# Reworking a Minibinder Side Chain by Side Chain Against an IPExxxVDY Family Protein

The surface to be covered was a mixed one: a greasy, aromatic patch on a helix, bordered by a loop rich in lysine. It belongs to an IPExxxVDY family protein from a Flavobacteriaceae bacterium, and the binder was a 64-residue minibinder. Every structure and every verdict on binding below was computed, not measured in an experiment.

Target sequence: MGKKIYKLEKFEEEKFKLFAIHSNVDDYKIAFLINSKCGSKFSKTKSYIDLPNQKAFFNHFEWEDQKKGISCDLFSNRCKKLEDEETQVKELFNLPETKEVYLINDFKNVDYFIKINSGVSKEVFLKEISKIDEVSLFYEIDCEKLSNLSLNFN

Starting design: SKRRRLRRLRRKVRRNRRNARRFARKYAKKFGDTNVETFLSMFDEDDEEEFAYYFLEFLEYLLD

On the target, the helix offered Tyr28, Lys29, Ala31, Phe32 and Leu33, and the loop offered Lys44, Thr45 and Lys46. The binder met them with its third and fourth helices and the loop between. From helix 3, the binder's Asn35, Thr38 and Met42 packed against the target's Phe32, and Met42 also reached Tyr28 and Ala31 and shared a backbone-to-backbone hydrogen bond with Lys44. From the loop, the binder's Phe43 lay against the target's Tyr28 and Lys44. From helix 4, the binder's Glu50 formed a salt bridge with the target's Lys44, Tyr54 and Glu57 packed on Tyr28, and Phe58 and Tyr61 packed on Phe32. Tyr61 also hydrogen-bonded to the target's Glu134.

Each variant was compared with the best design so far, called the baseline.

## F58M

This swap replaced an aromatic side chain on the binder's helix 4 with a flexible, unbranched one. The variant scored level with the baseline, which stayed as it was. Phe58 had packed on the target's Phe32; Met58 kept that contact and added Tyr28. Both side chains are large and hydrophobic, which probably explains why one could stand in for the other.

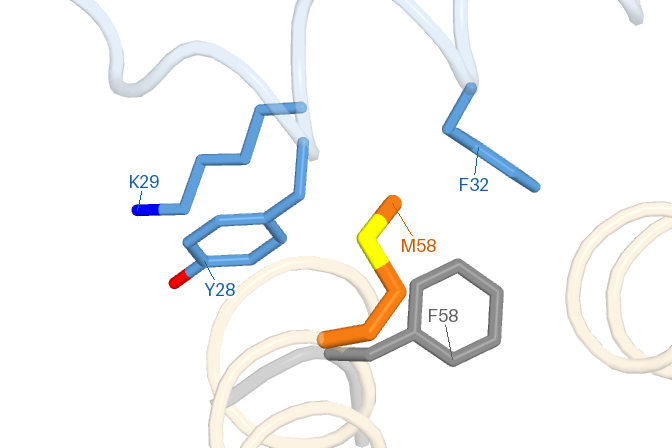
Close-up of F58M with the target's Tyr28, Lys29 and Phe32; the old side chain is gray, the new one orange and the target's residues blue. Dashes in these pictures mark polar contacts in a single prediction; the text counts only contacts that most of the models share.

## M42H and D44Y

Two swaps came together, one at the end of the binder's helix 3 and one in the loop just after it. The modelled interaction got much weaker, and the baseline was kept. Met42 had packed on the target's Tyr28, Ala31 and Phe32, while Asp44 had held no steady contact. The model found no dependable placement for the new pair, so no contacts could be compared. Histidine is more polar than methionine and may have suited the greasy patch less well, but the two swaps were never separated.

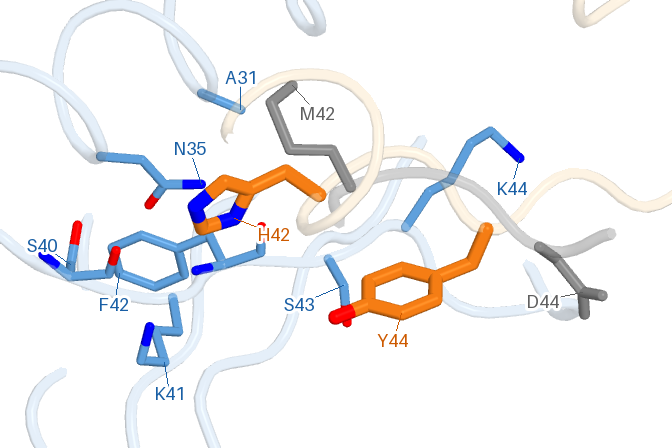
Close-up of M42H and D44Y, laid onto the starting design's pose, with target residues including Ala31, Ser43 and Lys44.

## F43W, Y54W and Y61E

Here the binder's loop residue 43 and helix 4 residue 54 both became tryptophan, and residue 61, further along helix 4, became glutamate. This variant scored far below the baseline, which was retained. Phe43 and Tyr54 had both packed on the target's Tyr28, and Tyr61 had packed on Phe32 and hydrogen-bonded to Glu134. The prediction gave no trustworthy pose for the replacements. Glutamate at 61 would bring a negative charge towards the target's own Glu134, a plausible handicap, though the fault could lie with any of the three.

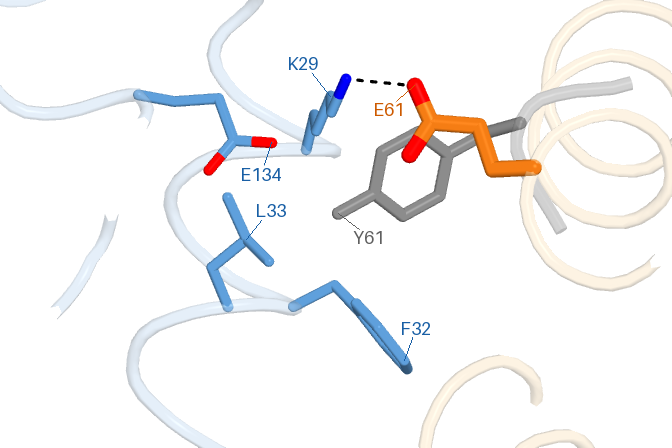
Close-up of Y61E with the target's Lys29, Phe32, Leu33 and Glu134.

## F39S, E50D and Y54H

One swap fell on the binder's helix 3 and two on helix 4. Much weaker modelled interaction was the result, and the baseline did not change. Phe39 had made only marginal contact with the target's Tyr28 and Phe32, Glu50 had bridged to Lys44, and Tyr54 had packed on Tyr28. Aspartate keeps the negative charge of glutamate on a shorter side chain, whereas serine gives up most of phenylalanine's hydrophobic bulk. With the new pose left uncertain, the contacts could not show which swap mattered.

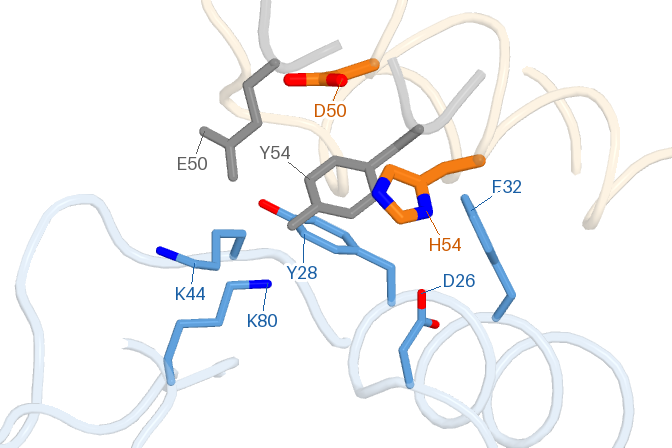
Close-up of Y54H and E50D with target residues including Tyr28, Phe32 and Lys44.

## Y54K

This variant tested position 54 on the binder's helix 4 alone, trading an aromatic ring for a positively charged chain. It scored far below the baseline, which remained in place. Tyr54 had packed on the target's Tyr28, and the model could not place Lys54 with any assurance. Since this was the only change, the drop belonged to it. A likely reason is that lysine lacks the ring and adds positive charge near a target loop that already carries several lysines.

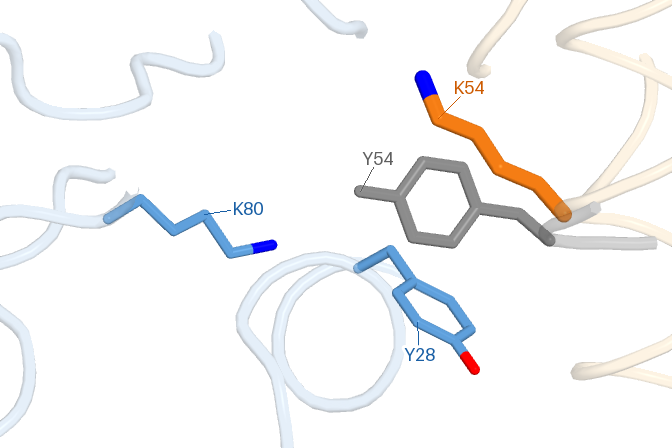
Close-up of Y54K with the target's Tyr28 and Lys80.

## Y61Q

Near the end of the binder's helix 4, tyrosine gave way to glutamine. The modelled interaction became weaker, though not drastically so, and the baseline stood. Tyr61 had packed on the target's Phe32 and hydrogen-bonded to Glu134. Gln61 turned to Lys29 instead, packing on it and forming a hydrogen bond. The new polar contact apparently did not make up for the aromatic side chain lost from Phe32.

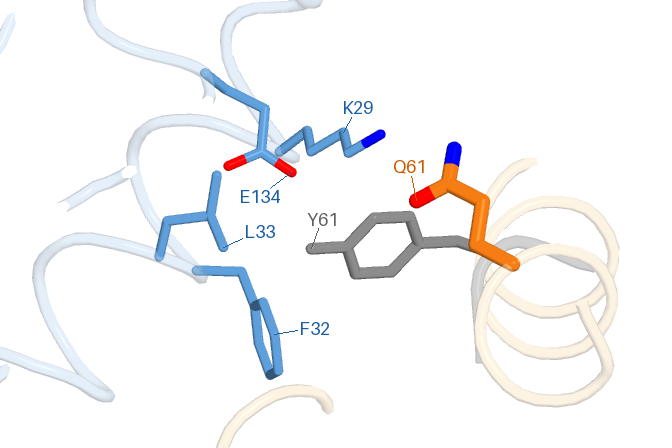
Close-up of Y61Q with the target's Lys29, Phe32, Leu33 and Glu134.

## E50M, Y54H and F58Y

All three swaps sat on the binder's helix 4. The variant came out far below the baseline, so none was carried forward. Glu50 had bridged to the target's Lys44, Tyr54 had packed on Tyr28, and Phe58 had packed on Phe32. Methionine has no charge and so could not keep the salt bridge, which may have contributed. Beyond that, the lack of a reliable pose left the three effects tangled.

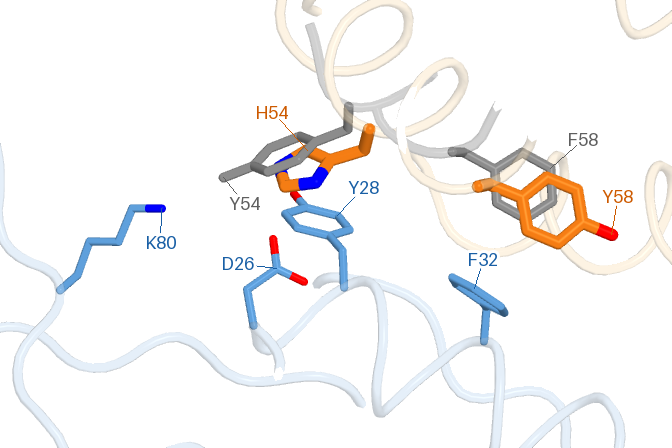
Close-up of Y54H and F58Y with target residues including Tyr28 and Phe32.

## F43M, Y54L and E57H

The loop residue Phe43 and the helix 4 residues Tyr54 and Glu57 changed together in the binder. The modelled interaction got much weaker, and the baseline held. All three original side chains had packed on the target's Tyr28, with Phe43 also touching Lys44. Two aromatic rings were replaced by non-aromatic hydrophobic chains, which possibly suited Tyr28 less well. No firm pose emerged to confirm this, and the blame could not be divided.

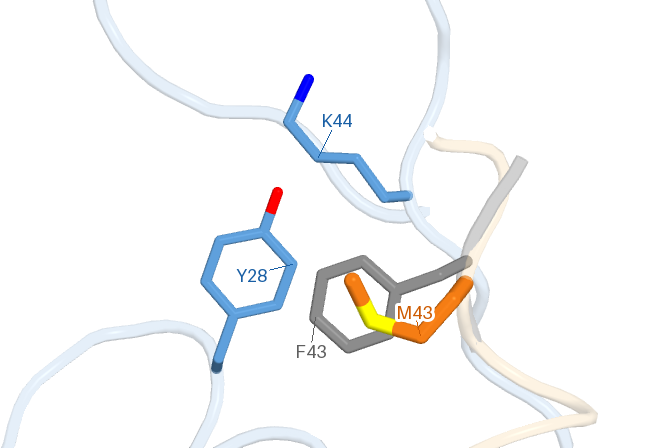
Close-up of F43M with the target's Tyr28 and Lys44.

## T38Q, M42T and F58M

Two swaps on the binder's helix 3 joined one on helix 4. This variant scored far below the baseline, which was left unaltered. All three original residues had packed on the target's Phe32, and Met42 had also touched Tyr28 and Ala31. F58M had been harmless by itself, so suspicion fell on the other two swaps or on the combination. Threonine is smaller and more polar than methionine, a probable disadvantage against Phe32, but the model offered no settled pose to check.

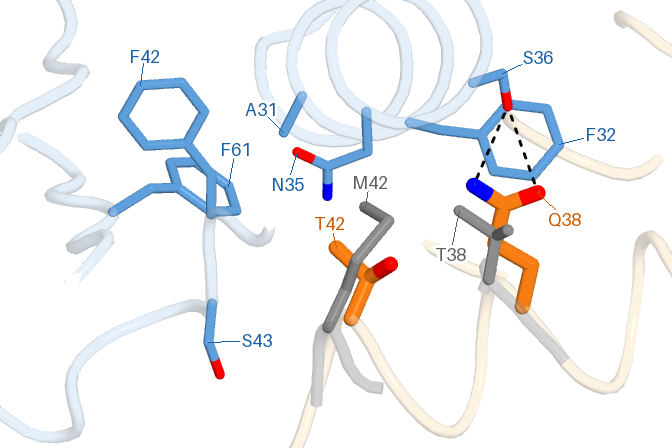
Close-up of M42T and T38Q with target residues including Ala31, Phe32 and Phe61.

## D46F

A single swap in the binder's loop put a large aromatic ring where a small acid had been. The modelled interaction got stronger, and this variant became the new baseline. Asp46 had made only fleeting contact with the target's Lys46, whereas Phe46 packed on Lys44, Thr45 and Lys46. The binder's Glu50 moved its salt bridge from the target's Lys44 to Lys46, and Tyr54 lost its packing on Tyr28. The larger side chain's extra contact surface probably outweighed that loss.

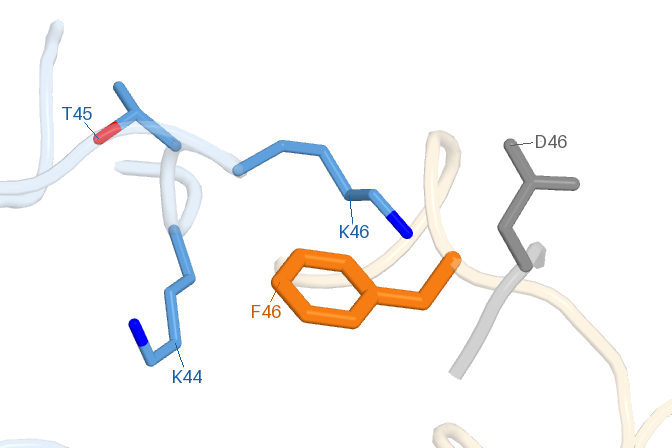
Close-up of D46F with the target's Lys44, Thr45 and Lys46.

## N35K, T38S and M42F

Three residues on the binder's helix 3 changed at once. The result scored far below the new baseline, which was kept. All three had packed on the target's Phe32, and Met42 had also reached Tyr28 and Ala31. Lys35 brought a positive charge, Ser38 was slightly smaller than threonine, and Phe42 stayed hydrophobic but was bulkier than methionine. No pose could be relied on, so the contacts did not reveal which change did the harm.

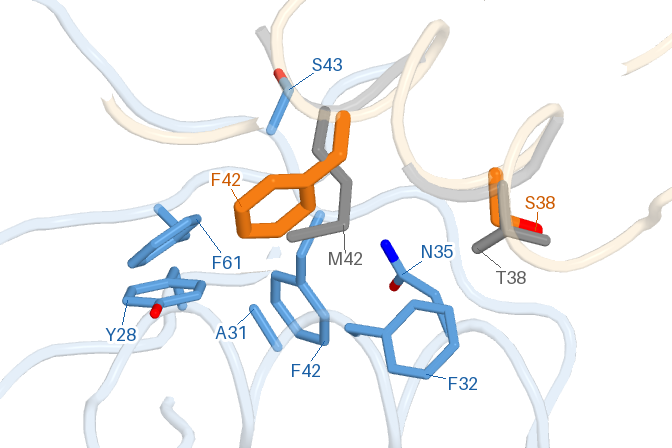
Close-up of M42F and T38S, laid onto the baseline's pose, with target residues including Tyr28, Ala31 and Phe32.

## E45F

This swap placed a second phenylalanine in the binder's loop, directly beside Phe46. The modelled interaction got much weaker, and the baseline stayed. Like Glu45 before it, Phe45 packed on the target's Lys46. Around it, however, the binder's Phe46 lost its packing on Thr45 and Lys46, and Glu50 lost its salt bridge with Lys46, while Tyr54 regained Tyr28. The bulky newcomer seemingly displaced its neighbours' contacts.

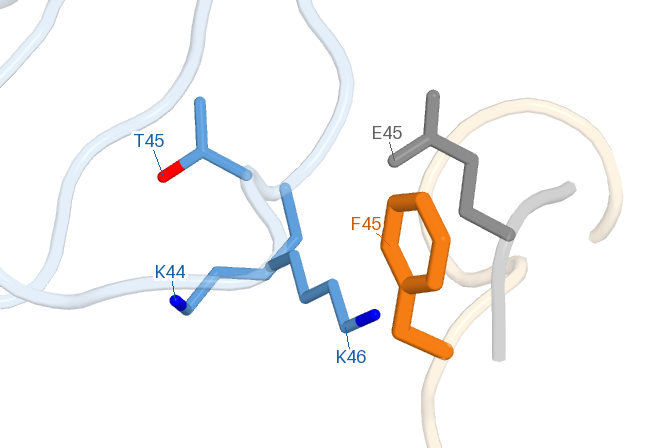
Close-up of E45F with the target's Lys44, Thr45 and Lys46.

## F46Y

The ring at position 46 of the binder's loop was kept and given a hydroxyl group. Scoring put this variant far below the baseline, which was not replaced. Tyr46 still packed on the target's Lys44 and Lys46 and gained a hydrogen bond to Lys44, but the packing on Thr45 disappeared. That modest exchange did not explain so large a drop.

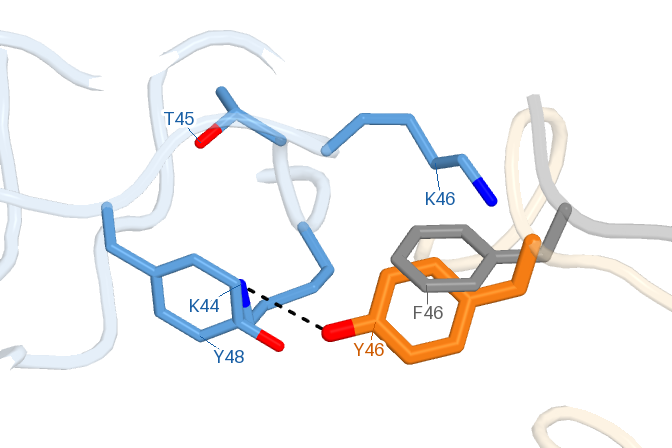
Close-up of F46Y with the target's Lys44, Thr45, Lys46 and Tyr48.

## T34E, F46Y and Y61W

The same loop swap returned, now alongside one on the binder's helix 3 and one on helix 4. This variant scored above the baseline and took its place. Residue 34 had no steady contact with the target before or after. Tyr46 hydrogen-bonded to the target's Lys44 and to the backbone of Thr45. Trp61 kept the packing on Lys29 and Phe32 and added Leu33, but gave up tyrosine's hydrogen bond to Glu134. The binder's Tyr54 again packed on Tyr28. Tryptophan's larger hydrophobic surface may have helped, though the three swaps were not tested apart.

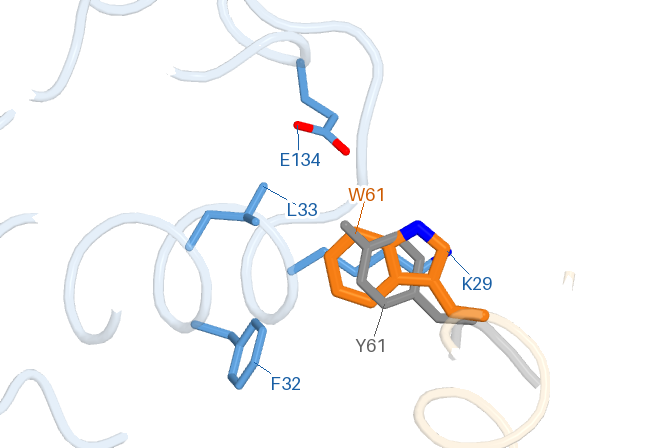
Close-up of Y61W with the target's Lys29, Phe32, Leu33 and Glu134.

## N35D, Y46D and W61Y

Position 35 on the binder's helix 3 gained a charge, while positions 46 and 61 went back to their starting residues. The modelled interaction was weaker, and the baseline was unchanged. Asp35 still packed on the target's Phe32. Asp46 merely grazed Lys44, losing both hydrogen bonds and the packing, and Tyr61 lost Leu33 while recovering its hydrogen bond to Glu134. The reduced contact from a small side chain at 46 was a likely factor, but not an isolated one.

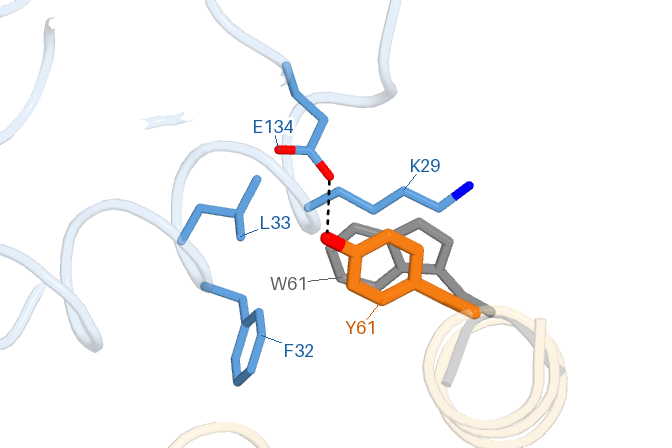
Close-up of W61Y with the target's Lys29, Phe32, Leu33 and Glu134.

## Y46F and E57D

Phenylalanine went back into the binder's loop at 46, and the acid at 57 on helix 4 was shortened. The pair scored above the baseline and became the new one. Phe46 gave up the hydrogen bonds but packed on the target's Lys44, Thr45 and Lys46. Glu57 had scarcely met the target's Tyr28; Asp57 packed on it, hydrogen-bonded to it and formed a salt bridge with Lys29. The binder's Tyr54 added packing on Lys44, and Phe58 gained packing on Tyr28 and a hydrogen bond to it through its own backbone. The pairing of opposite charges at 57 probably helped, although the share due to each swap stayed unknown.

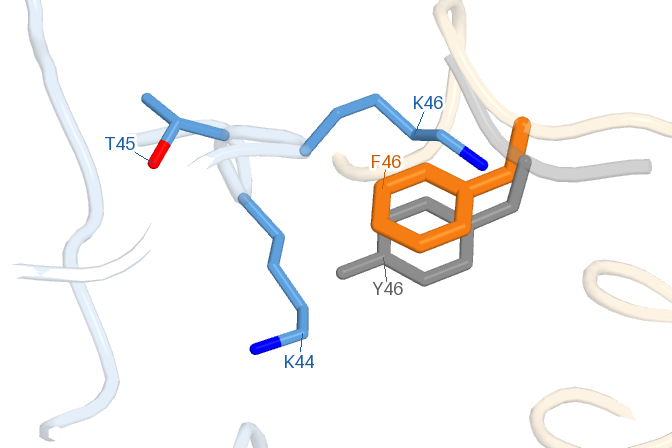
Close-up of Y46F with the target's Lys44, Thr45 and Lys46.

## E45Y, D57E and W61D

One swap lay in the binder's loop and two on helix 4. The modelled interaction got much weaker, and the baseline was retained. Tyr45 packed on the target's Lys46, but Glu57 made none of Asp57's contacts with Tyr28 and Lys29 and sat close to the like-charged Asp26. Asp61 hardly met the target, where Trp61 had packed on Lys29, Phe32 and Leu33. The binder's Phe39 and Phe43 also lost their packing on Tyr28. Losing the large aromatic at 61 was probably costly, but the three effects overlapped.

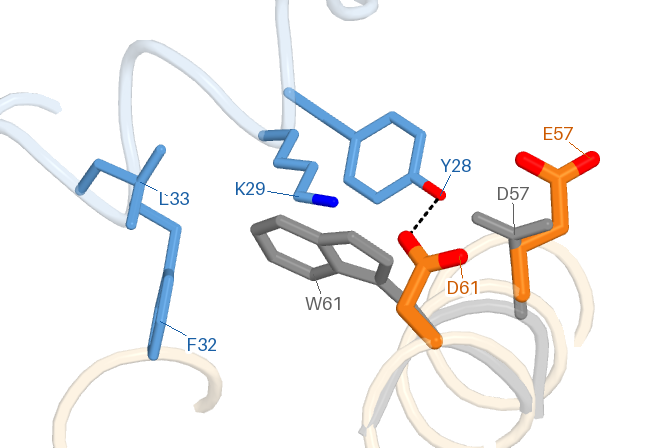
Close-up of W61D and D57E with the target's Tyr28, Lys29, Phe32 and Leu33.

## F43L and F58L

Two phenylalanines, one in the binder's loop and one on helix 4, became leucine. The variant fell far below the baseline, which remained. Leu43 lost the packing on the target's Tyr28 and only skimmed Lys44. Leu58 still packed on Phe32 but lost Tyr28, both the packing and the backbone hydrogen bond. The binder's Phe46 and Tyr54 each dropped a loop contact as well. Leucine's smaller, non-aromatic side chain may have been too little for Tyr28, though the contacts could not rank the two swaps.

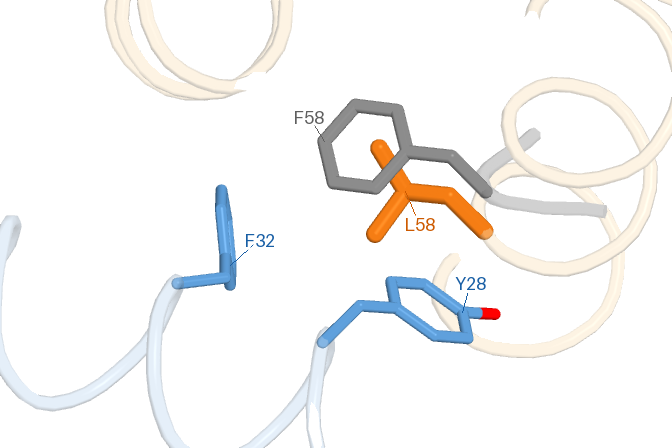
Close-up of F58L with the target's Tyr28 and Phe32.

## M42D, Y54R and F58L

These swaps altered one residue on the binder's helix 3 and two on helix 4. The modelled interaction was much weaker, and the baseline stood. Met42 had packed on the target's Ala31 and Phe32, Tyr54 on Tyr28 and Lys44, and Phe58 on Tyr28 and Phe32. Two of the replacements carried charge into largely hydrophobic contacts, a likely problem, but without a dependable pose their effects could not be told apart.

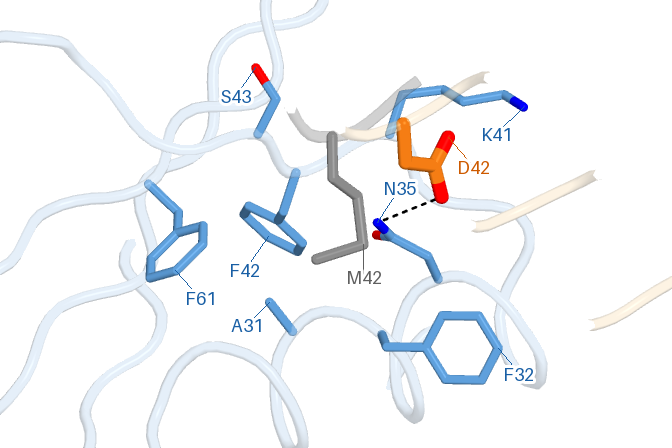
Close-up of M42D with target residues including Ala31, Phe32 and Phe61.

## The design that came out on top

The best-ranked design was the one carrying T34E, D46F, E57D and Y61W relative to the start. Its modelled interaction was far stronger than the starting design's, and its predicted interface was a confident one. Whether it truly binds is unknown.

Final design: SKRRRLRRLRRKVRRNRRNARRFARKYAKKFGDENVETFLSMFDEFDEEEFAYYFLDFLEWLLD

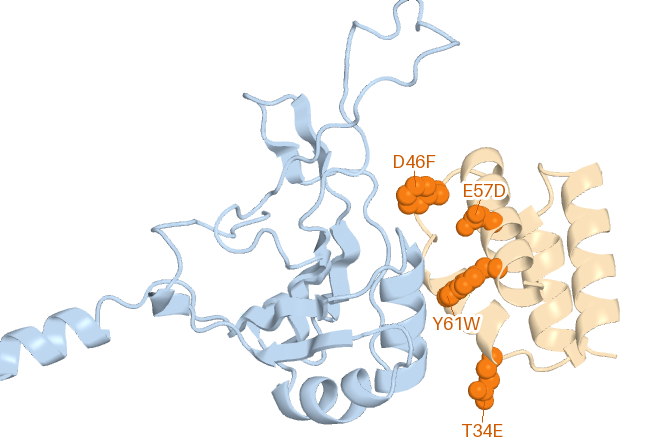
The whole final complex, with the target in pale blue, the binder in pale orange and the side chains that differ from the start as orange spheres.

## What this target wants from a binder

The predictions favored large, mostly hydrophobic side chains against the target's Tyr28, Phe32 and Leu33, with acids reserved for its lysines.

On the binder's helix 4, position 54 favored tyrosine: lysine alone was far worse, and every other replacement appeared only in failing combinations. Position 58 wanted hydrophobic bulk; methionine matched phenylalanine early on, while leucine appeared only in poorly ranked groups. Position 61 favored a large aromatic. Glutamine alone was worse, and tryptophan featured in the best design, though its own contribution was never isolated. Aspartate at 57 made good contacts with Tyr28 and Lys29, with the same caveat.

In the loop, phenylalanine at 46 was a clear gain over aspartate. Tyrosine there depended on context, far worse alone yet part of an improved trio. A bulky aromatic next door at 45 was best avoided. Phenylalanine at 43 and glutamate at 50, which bridged to a loop lysine, were best left alone, since no combination that changed them did well.

On helix 3, methionine at 42 looked worth keeping for the greasy patch, as did asparagine at 35 and threonine at 38, but these were only ever changed in company. The broad caution was against putting polar or charged side chains where the binder meets Tyr28 and Phe32, and against crowding a loop contact that already worked.